# Mutations in a minibinder against a BRCT domain-containing protein

The target is a BRCT domain-containing protein from Eubacteriales incertae sedis.

Target sequence: CIWEELQMMMNIQKPAAANTQAVGQDTPFAGKNIVVTGKVEPYTRDEMNSLIASLGAVAGSSVSRKTDYLVCGEKAGSKLSKAQELGIRVLTPNEFFNMAGVA

Starting binder sequence: SPAARRMAVLYMIKNLVLYFLRKIEEAKRKGDRKRALKLVKMLARMLKRIAKKNGLPQQYVKILRRIIRKLKRMARND

Predicted starting complex, target first:
Amino acid sequence: CIWEELQMMMNIQKPAAANTQAVGQDTPFAGKNIVVTGKVEPYTRDEMNSLIASLGAVAGSSVSRKTDYLVCGEKAGSKLSKAQELGIRVLTPNEFFNMAGVA
Amino acid sequence: SPAARRMAVLYMIKNLVLYFLRKIEEAKRKGDRKRALKLVKMLARMLKRIAKKNGLPQQYVKILRRIIRKLKRMARND
Repeated sequence: CIWEELQMMMNIQKPAAANTQAVGQDTPFAGKNIVVTGKVEPYTRDEMNSLIASLGAVAGSSVSRKTDYLVCGEKAGSKLSKAQELGIRVLTPNEFFNMAGVA
Repeated sequence: SPAARRMAVLYMIKNLVLYFLRKIEEAKRKGDRKRALKLVKMLARMLKRIAKKNGLPQQYVKILRRIIRKLKRMARND
């Protein structure tokens, strides 16, 4: 089953006590509200939102005072201006991926 | 460290697969086979790119391909 395949994958890396990790629990984004603006190659917006959700975060469509991070791709537009006005932390795509554990 | 970075990538992949599994099951419960298949295609595309960008060895790639095949079968079956 899918679970067995995932366990096989994790065990190749050599076992660690981390075999008990829950979905999204250990990410720095767990419980955070994240908005993506602009284009973040090579991913589509839906793919970025799915990635954000898989990390335990909430993917928002608009910037608000509840927004914890704005991931600012190319052609940022008014969402960047709004985030700066509200004092929301802006991440480049590289910063986001580094924090998420993706090289 | 390189070992820690790979482990983090593998955890991200695990989280992504589990998230998509849940979404595919939801789509099947609603009878939306087209959405279930679209979700499998989206996950496959994301995993391929993550594996390539992070230089995952072929043994990991083989496991991911098996996961995608199993998800495709699940998405097609009632």

All structures and changes in binding described here are predictions of a computational model, not experimental observations.

## The binding face of helices 1 and 2

The first mutant combines V9→Y in binder helix 1 with I50→L in helix 2 and comes out level with the starting design in the prediction. V9 only grazes target G101 and V102, and the larger tyrosine merely brushes G101. Leucine at position 50 has as little contact with target Y43 as isoleucine does. The starting design remains the current lead.

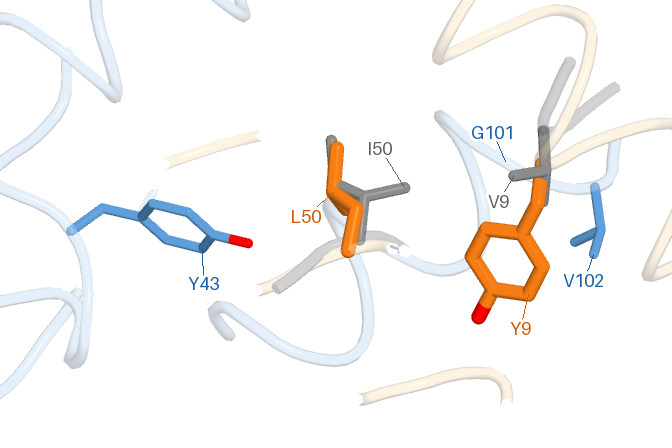
V9→Y and I50→L are shown with the old side chains in gray, the new ones in orange and target Y43, G101 and V102 in blue. Throughout, dashed lines are the polar contacts of just the one model drawn; the description keeps to bonds found in a majority of the models.

R5→K, in helix 1, leaves the prediction essentially unchanged and is not kept. The arginine lightly touches target N98 and G101, while the shorter lysine finds no lasting partner. These faint contacts appear to contribute little.

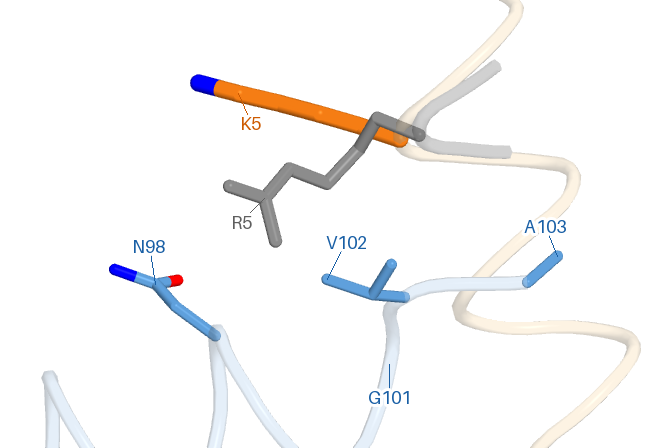
R5→K is shown near target N98, G101, V102 and A103.

Y19→T, further along helix 1, comes out far behind the current lead in the prediction. The tyrosine lies against S50, A53 and S54 on a target helix, and with threonine the binder cannot be placed reliably. These small target side chains probably offer a shallow surface that a broad ring can cover and a short, branched residue cannot.

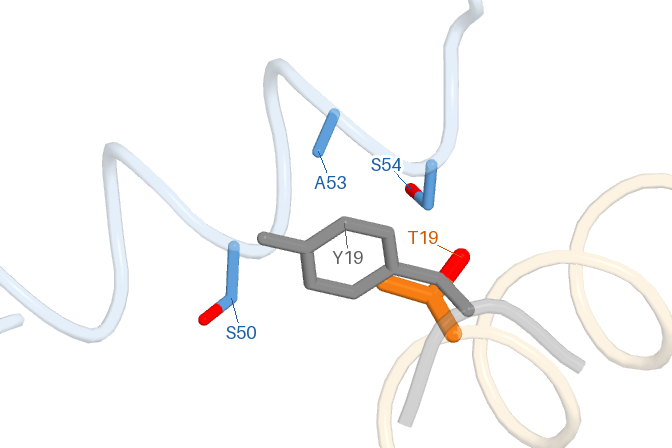
Y19→T is shown with target S50, A53 and S54.

The helix 1 mutation V9→T ties with the current lead and is set aside. Threonine adds a hydroxyl to a valine-like shape, replacing glancing contact with target G101 and V102 by a hydrogen bond to the G101 backbone. Elsewhere, binder R49 loses its hydrogen bond to the backbone of target P42, so the two changes may cancel.

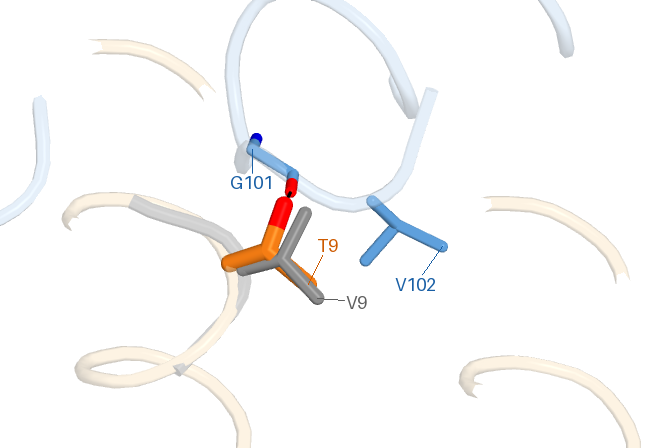
V9→T is shown beside target G101 and V102.

With L16→I in helix 1, the design falls behind in the prediction. The leucine rests on target L51 and S54, whereas the mutant has no well-defined position on the target. The two side chains are equal in size and similarly hydrophobic, which suggests that shape matters here: isoleucine branches closer to the backbone and may fit this surface less well.

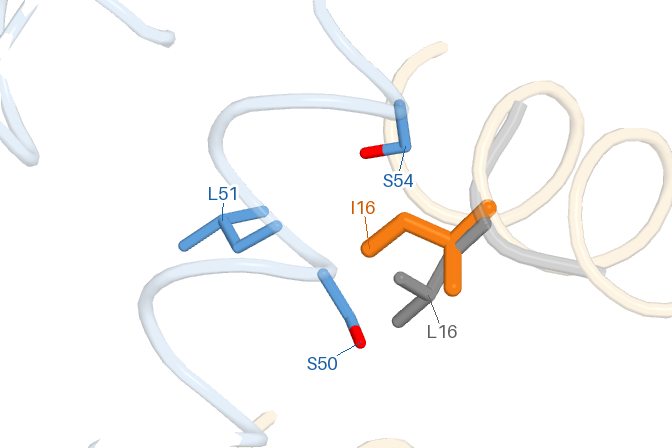
L16→I is shown with target S50, L51 and S54.

Pairing L10→I in helix 1 with K53→D in helix 2 makes no appreciable difference to the prediction, and neither mutation is kept. Isoleucine retains the leucine's hydrophobic contacts with target M9 and M10 but loses Q13. The aspartate gives up the lysine's contact with target A103 and only skims Y43. Unless the mutations offset each other, both lost contacts seem dispensable.

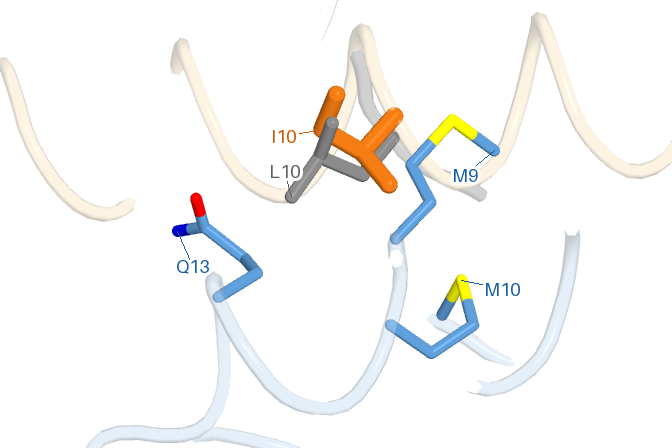
L10→I is shown with target M9, M10 and Q13.

I50→N, in helix 2, also comes out even, leaving the current lead in place. Where isoleucine scarcely reaches target Y43, asparagine forms a hydrogen bond to it. A polar group must give up bonds to water to make such a contact, which may explain the lack of a net gain.

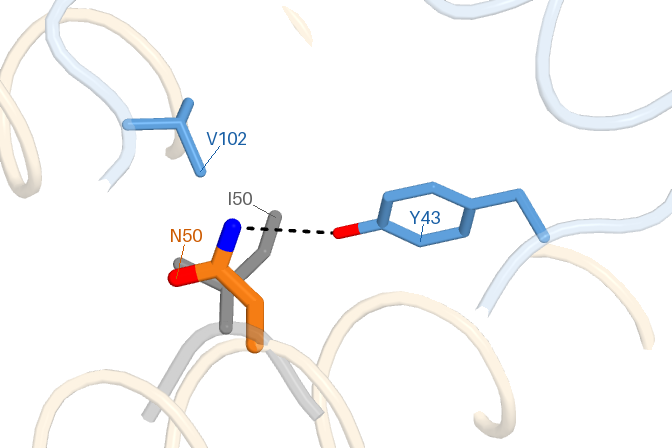
I50→N is shown near target Y43 and V102.

## The target's acidic patches and C-terminal tail

K70→R, in binder helix 3, is on a par with the current lead in the prediction and is not adopted. The lysine lies against target I2 and E5 and forms a salt bridge with E5. Arginine preserves the bridge while its packing shifts to target C1 and I2, so either positive side chain appears to serve.

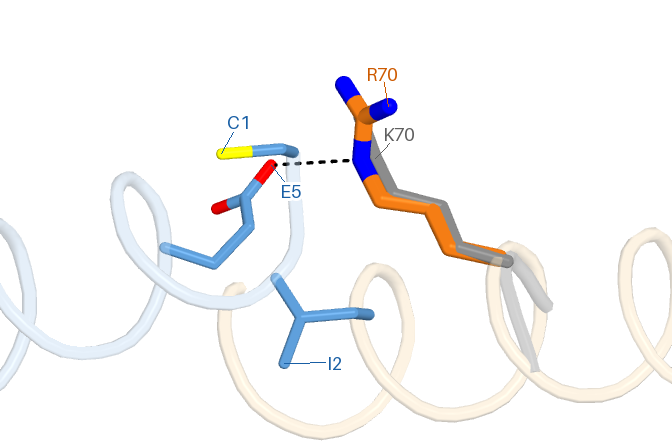
K70→R is shown with target C1, I2 and E5.

The prediction puts M42→K, in helix 2, behind the current lead. Methionine packs against target D46 and E47. Lysine keeps the D46 contact and adds a salt bridge to it and a hydrogen bond to target S50, but it leaves E47.

Other contacts shift as well. Binder Y11 and I50 settle against target V23 and Y43, respectively, while binder R6 and L10 lose target Q13, and binder R49 loses its hydrogen bond to the backbone of target P42. The new polar contacts apparently fail to repay these losses and the likely cost of partly burying a charge, even beside acidic residues.

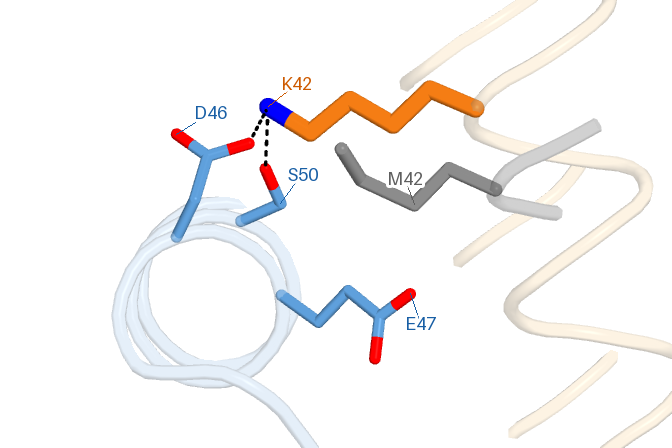
M42→K is shown with target D46, E47 and S50.

N54→F, in helix 2, comes out ahead in the prediction. The asparagine's hydrogen bond to the backbone of target A103 gives way to packing of the phenyl ring against target V102. Binder V9 now also packs against V102 and binder N15 meets target S54, while binder R6, M7 and L10 all lose target Q13. A small hydrophobic cluster around the valine in the target's tail is plausibly worth more than the contacts surrendered. This mutant becomes the current lead.

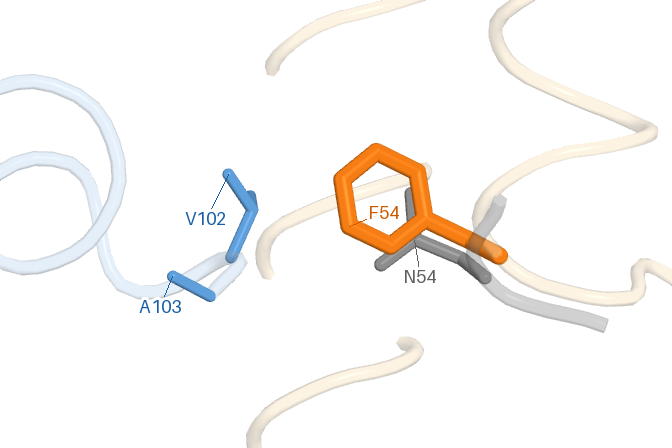
N54→F is shown beside target V102 and A103.

## The surface around target M9, M10 and L51

M46→R in helix 2 together with Y60→R in helix 3 lands far behind the current lead in the prediction. Before the change, binder M46 rests on target E47 and binder Y60 on target M9 and I12; afterwards, no dependable arrangement of the complex emerges. Replacing largely nonpolar side chains with charged ones probably disrupts packing, although the effect cannot be assigned to either mutation alone.

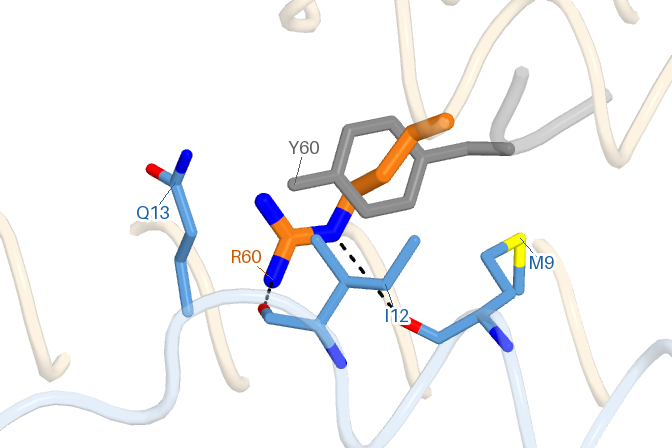
Y60→R is shown with target M9, I12 and Q13.

The helix 1 double mutant M12→L and I13→P also trails by a wide margin. Binder M12 contacts target L51 and V102, and binder I13 contacts target M9, but the mutant's placement is too uncertain to assign contacts. Proline lacks the backbone amide hydrogen that a helix needs, making it a likely cause. The shorter reach of leucine could also contribute, and this mutant does not separate the two.

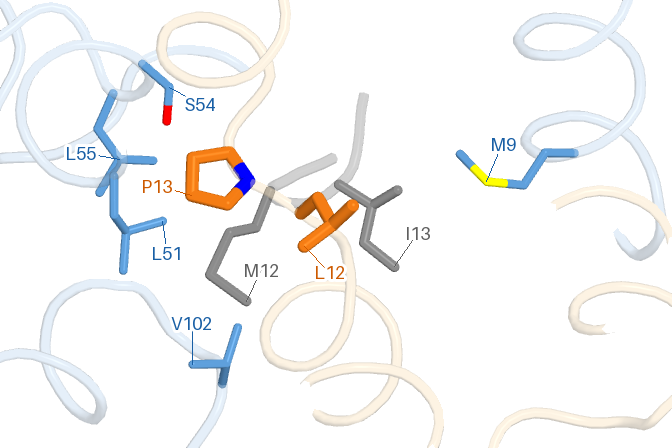
M12→L and I13→P are shown overlaid on the earlier design's pose, with target M9, L51, S54, L55 and V102.

Y11→Q, in helix 1, comes out neither ahead nor behind and is not retained. In the current lead the tyrosine lies against target M10 and V23. Glutamine only brushes M10, and binder N15 loses its contact with target S54. The ring's packing thus seems to add little at this position.

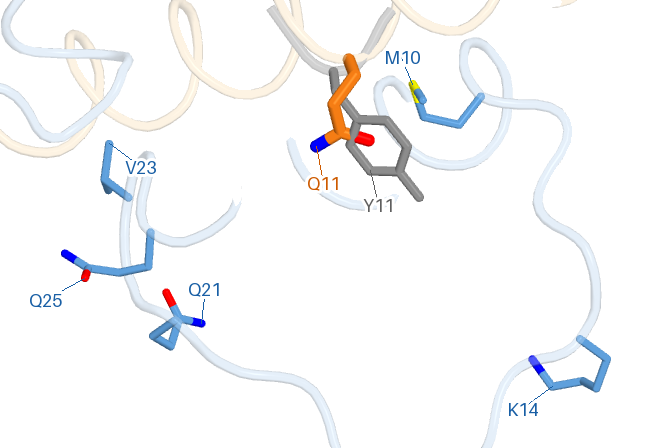
Y11→Q is shown among target M10, K14, Q21, V23 and Q25.

At the same position, Y11→N moves ahead in the prediction. Asparagine gives up the packing against target M10 and V23 and forms a hydrogen bond to D26 in a target loop. Binder K14 shifts from target M10 to I12, binder Q59 loses target I12, and binder N15 loses target S54. Glutamine also removes the ring and carries the same amide without any gain, so the benefit probably depends on the shorter side chain placing that amide suitably for D26. The current lead now carries Y11→N and N54→F.

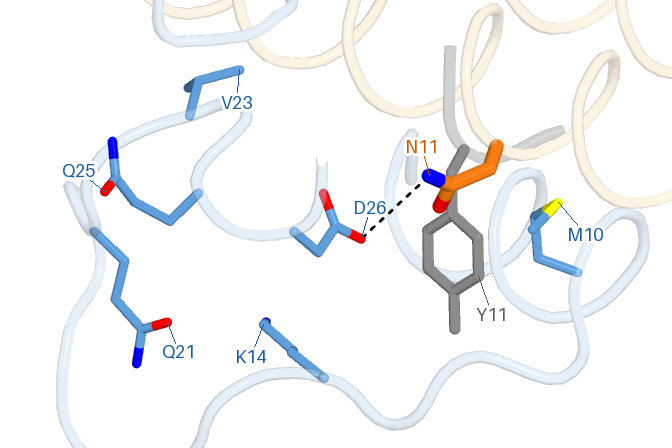
Y11→N is shown among target M10, K14, Q21, V23, Q25 and D26.

## The target's helices and the P42 loop

K70→R, made this time in the updated lead, again leaves the prediction level and is not kept. The helix 3 lysine lies against target C1, I2 and E5. Arginine packs against only C1 and I2 but holds the salt bridge with E5, consistent with the charge pair mattering more than the exact packing.

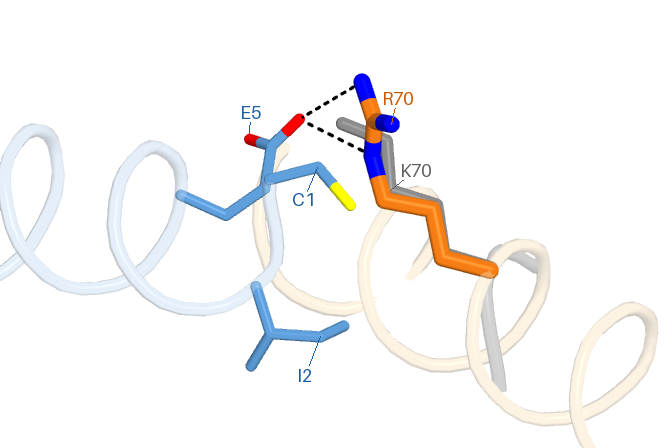
K70→R is shown next to target C1, I2 and E5.

Combining M42→F and R49→S in helix 2 puts the design far behind in the prediction. In the current lead, M42 contacts target E47 and R49 contacts target P42; the mutant yields no trustworthy bound structure. The rigid ring may fit poorly where a flexible methionine lies, and serine may be too short to reach the loop. Either or both could be responsible.

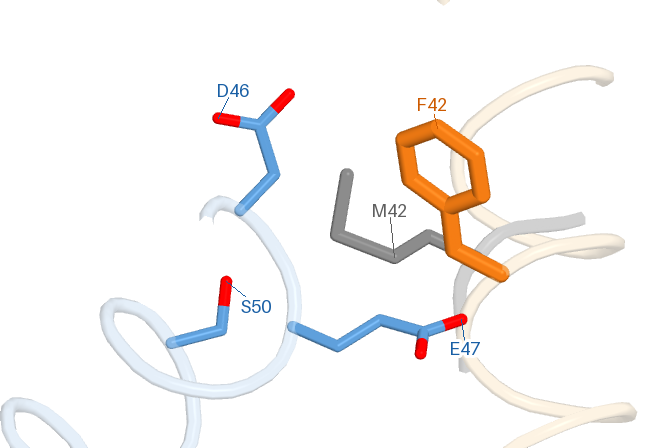
M42→F is shown with target D46, E47 and S50.

L16→A, in helix 1, comes out far behind the current lead. Alanine removes most of the side chain that covers target L51 and S54, and the binder's position becomes uncertain. Together with the isoleucine result, this suggests that the site needs both the bulk and the shape of leucine.

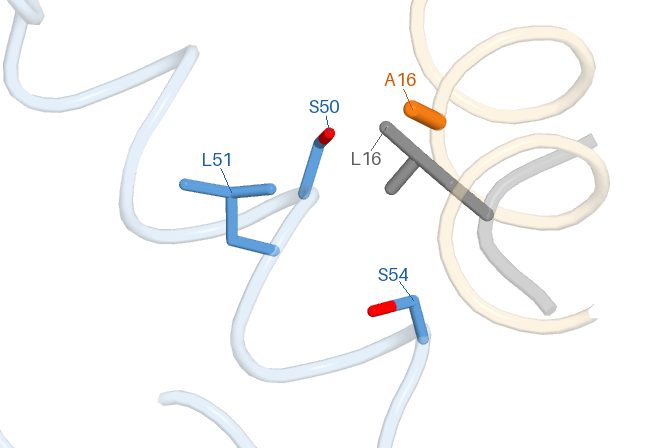
L16→A is shown with target S50, L51 and S54.

The prediction is indifferent to V40→E in helix 2, and the valine stays. Neither side chain makes a persistent contact with the target, which probably explains why a new charge is tolerated here.

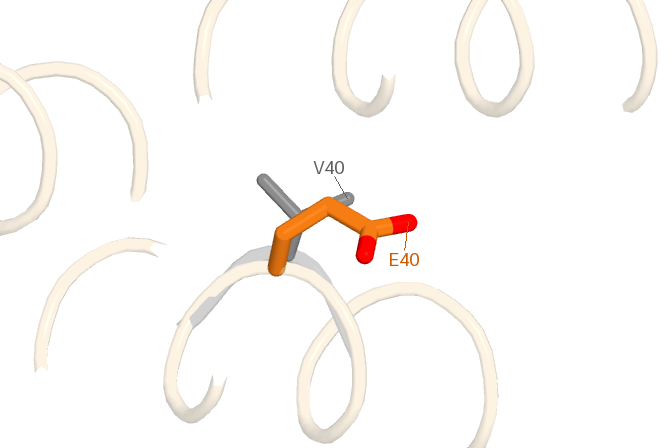
V40→E is shown with no target residue close enough to be drawn.

A mutant with R49→K in helix 2 and I63→V in helix 3 comes out ahead in the prediction. In the current lead, the arginine only packs against target P42. Lysine keeps that contact, hydrogen-bonds to the P42 backbone, lies against target Y43 and forms a salt bridge with target E47. Meanwhile, binder R45 loses its own hydrogen bond to the P42 backbone and its packing against E47.

At position 63, the smaller valine keeps target E5 and M9 but loses M8, and neighboring binder L64 now reaches M9. The lysine's fit between the loop and the acidic helix may explain the gain, but so may the repacking around M9, since neither mutation is tested alone. Both are carried forward.

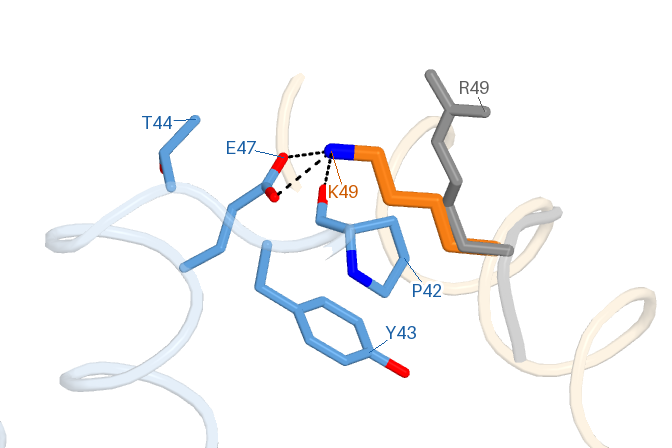
R49→K is shown with target P42, Y43, T44 and E47.

## The interface as a whole

The best design carries Y11→N, R49→K, N54→F and I63→V. It comes out far ahead of the starting design in the prediction, and its interface is modelled with confidence.

Final binder sequence: SPAARRMAVLNMIKNLVLYFLRKIEEAKRKGDRKRALKLVKMLARMLKKIAKKFGLPQQYVKVLRRIIRKLKRMARND

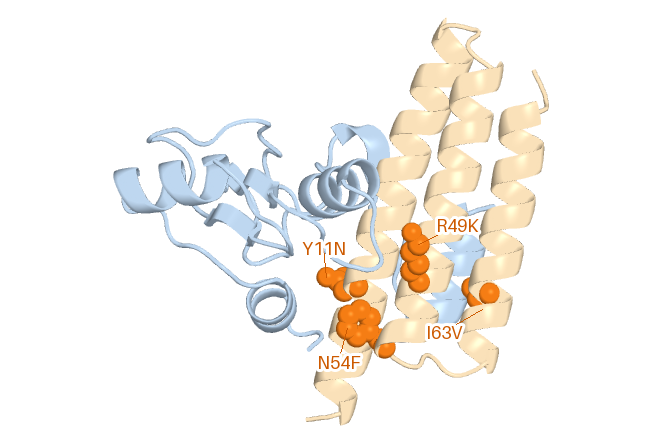
The final complex is shown with the target in pale blue, the binder in pale orange and the side chains that differ from the start as orange spheres.

The predictions favor a binder that closely covers the target helix from S50 to S54. The clearest requirements are leucine at binder position 16, against target L51 and S54, and a large side chain such as tyrosine at 19, across target S50, A53 and S54. Methionine is preferred to lysine at 42 despite the acidic surroundings. Binder M12, I13, M46 and Y60 extend the packing over target M9, E47, L51 and V102 and seem worth preserving, though they are tested only in pairs.

Around this core, the predictions favor a hydrophobic ring at binder position 54 for target V102, a short amide at 11 for target D26, and lysine at 49 in combination with valine at 63. Lysine and arginine serve equally well at 70 opposite target E5. The substitutions tried at binder positions 5, 9, 10, 40, 50 and 53 make little difference.

The changes to avoid are shrinking or reshaping binder L16, replacing Y19 with a small residue and, on the evidence of double mutants, introducing arginines at 46 and 60, leucine and proline at 12 and 13, or phenylalanine and serine at 42 and 49. An added hydrogen bond or salt bridge does not by itself ensure better predicted binding to this target.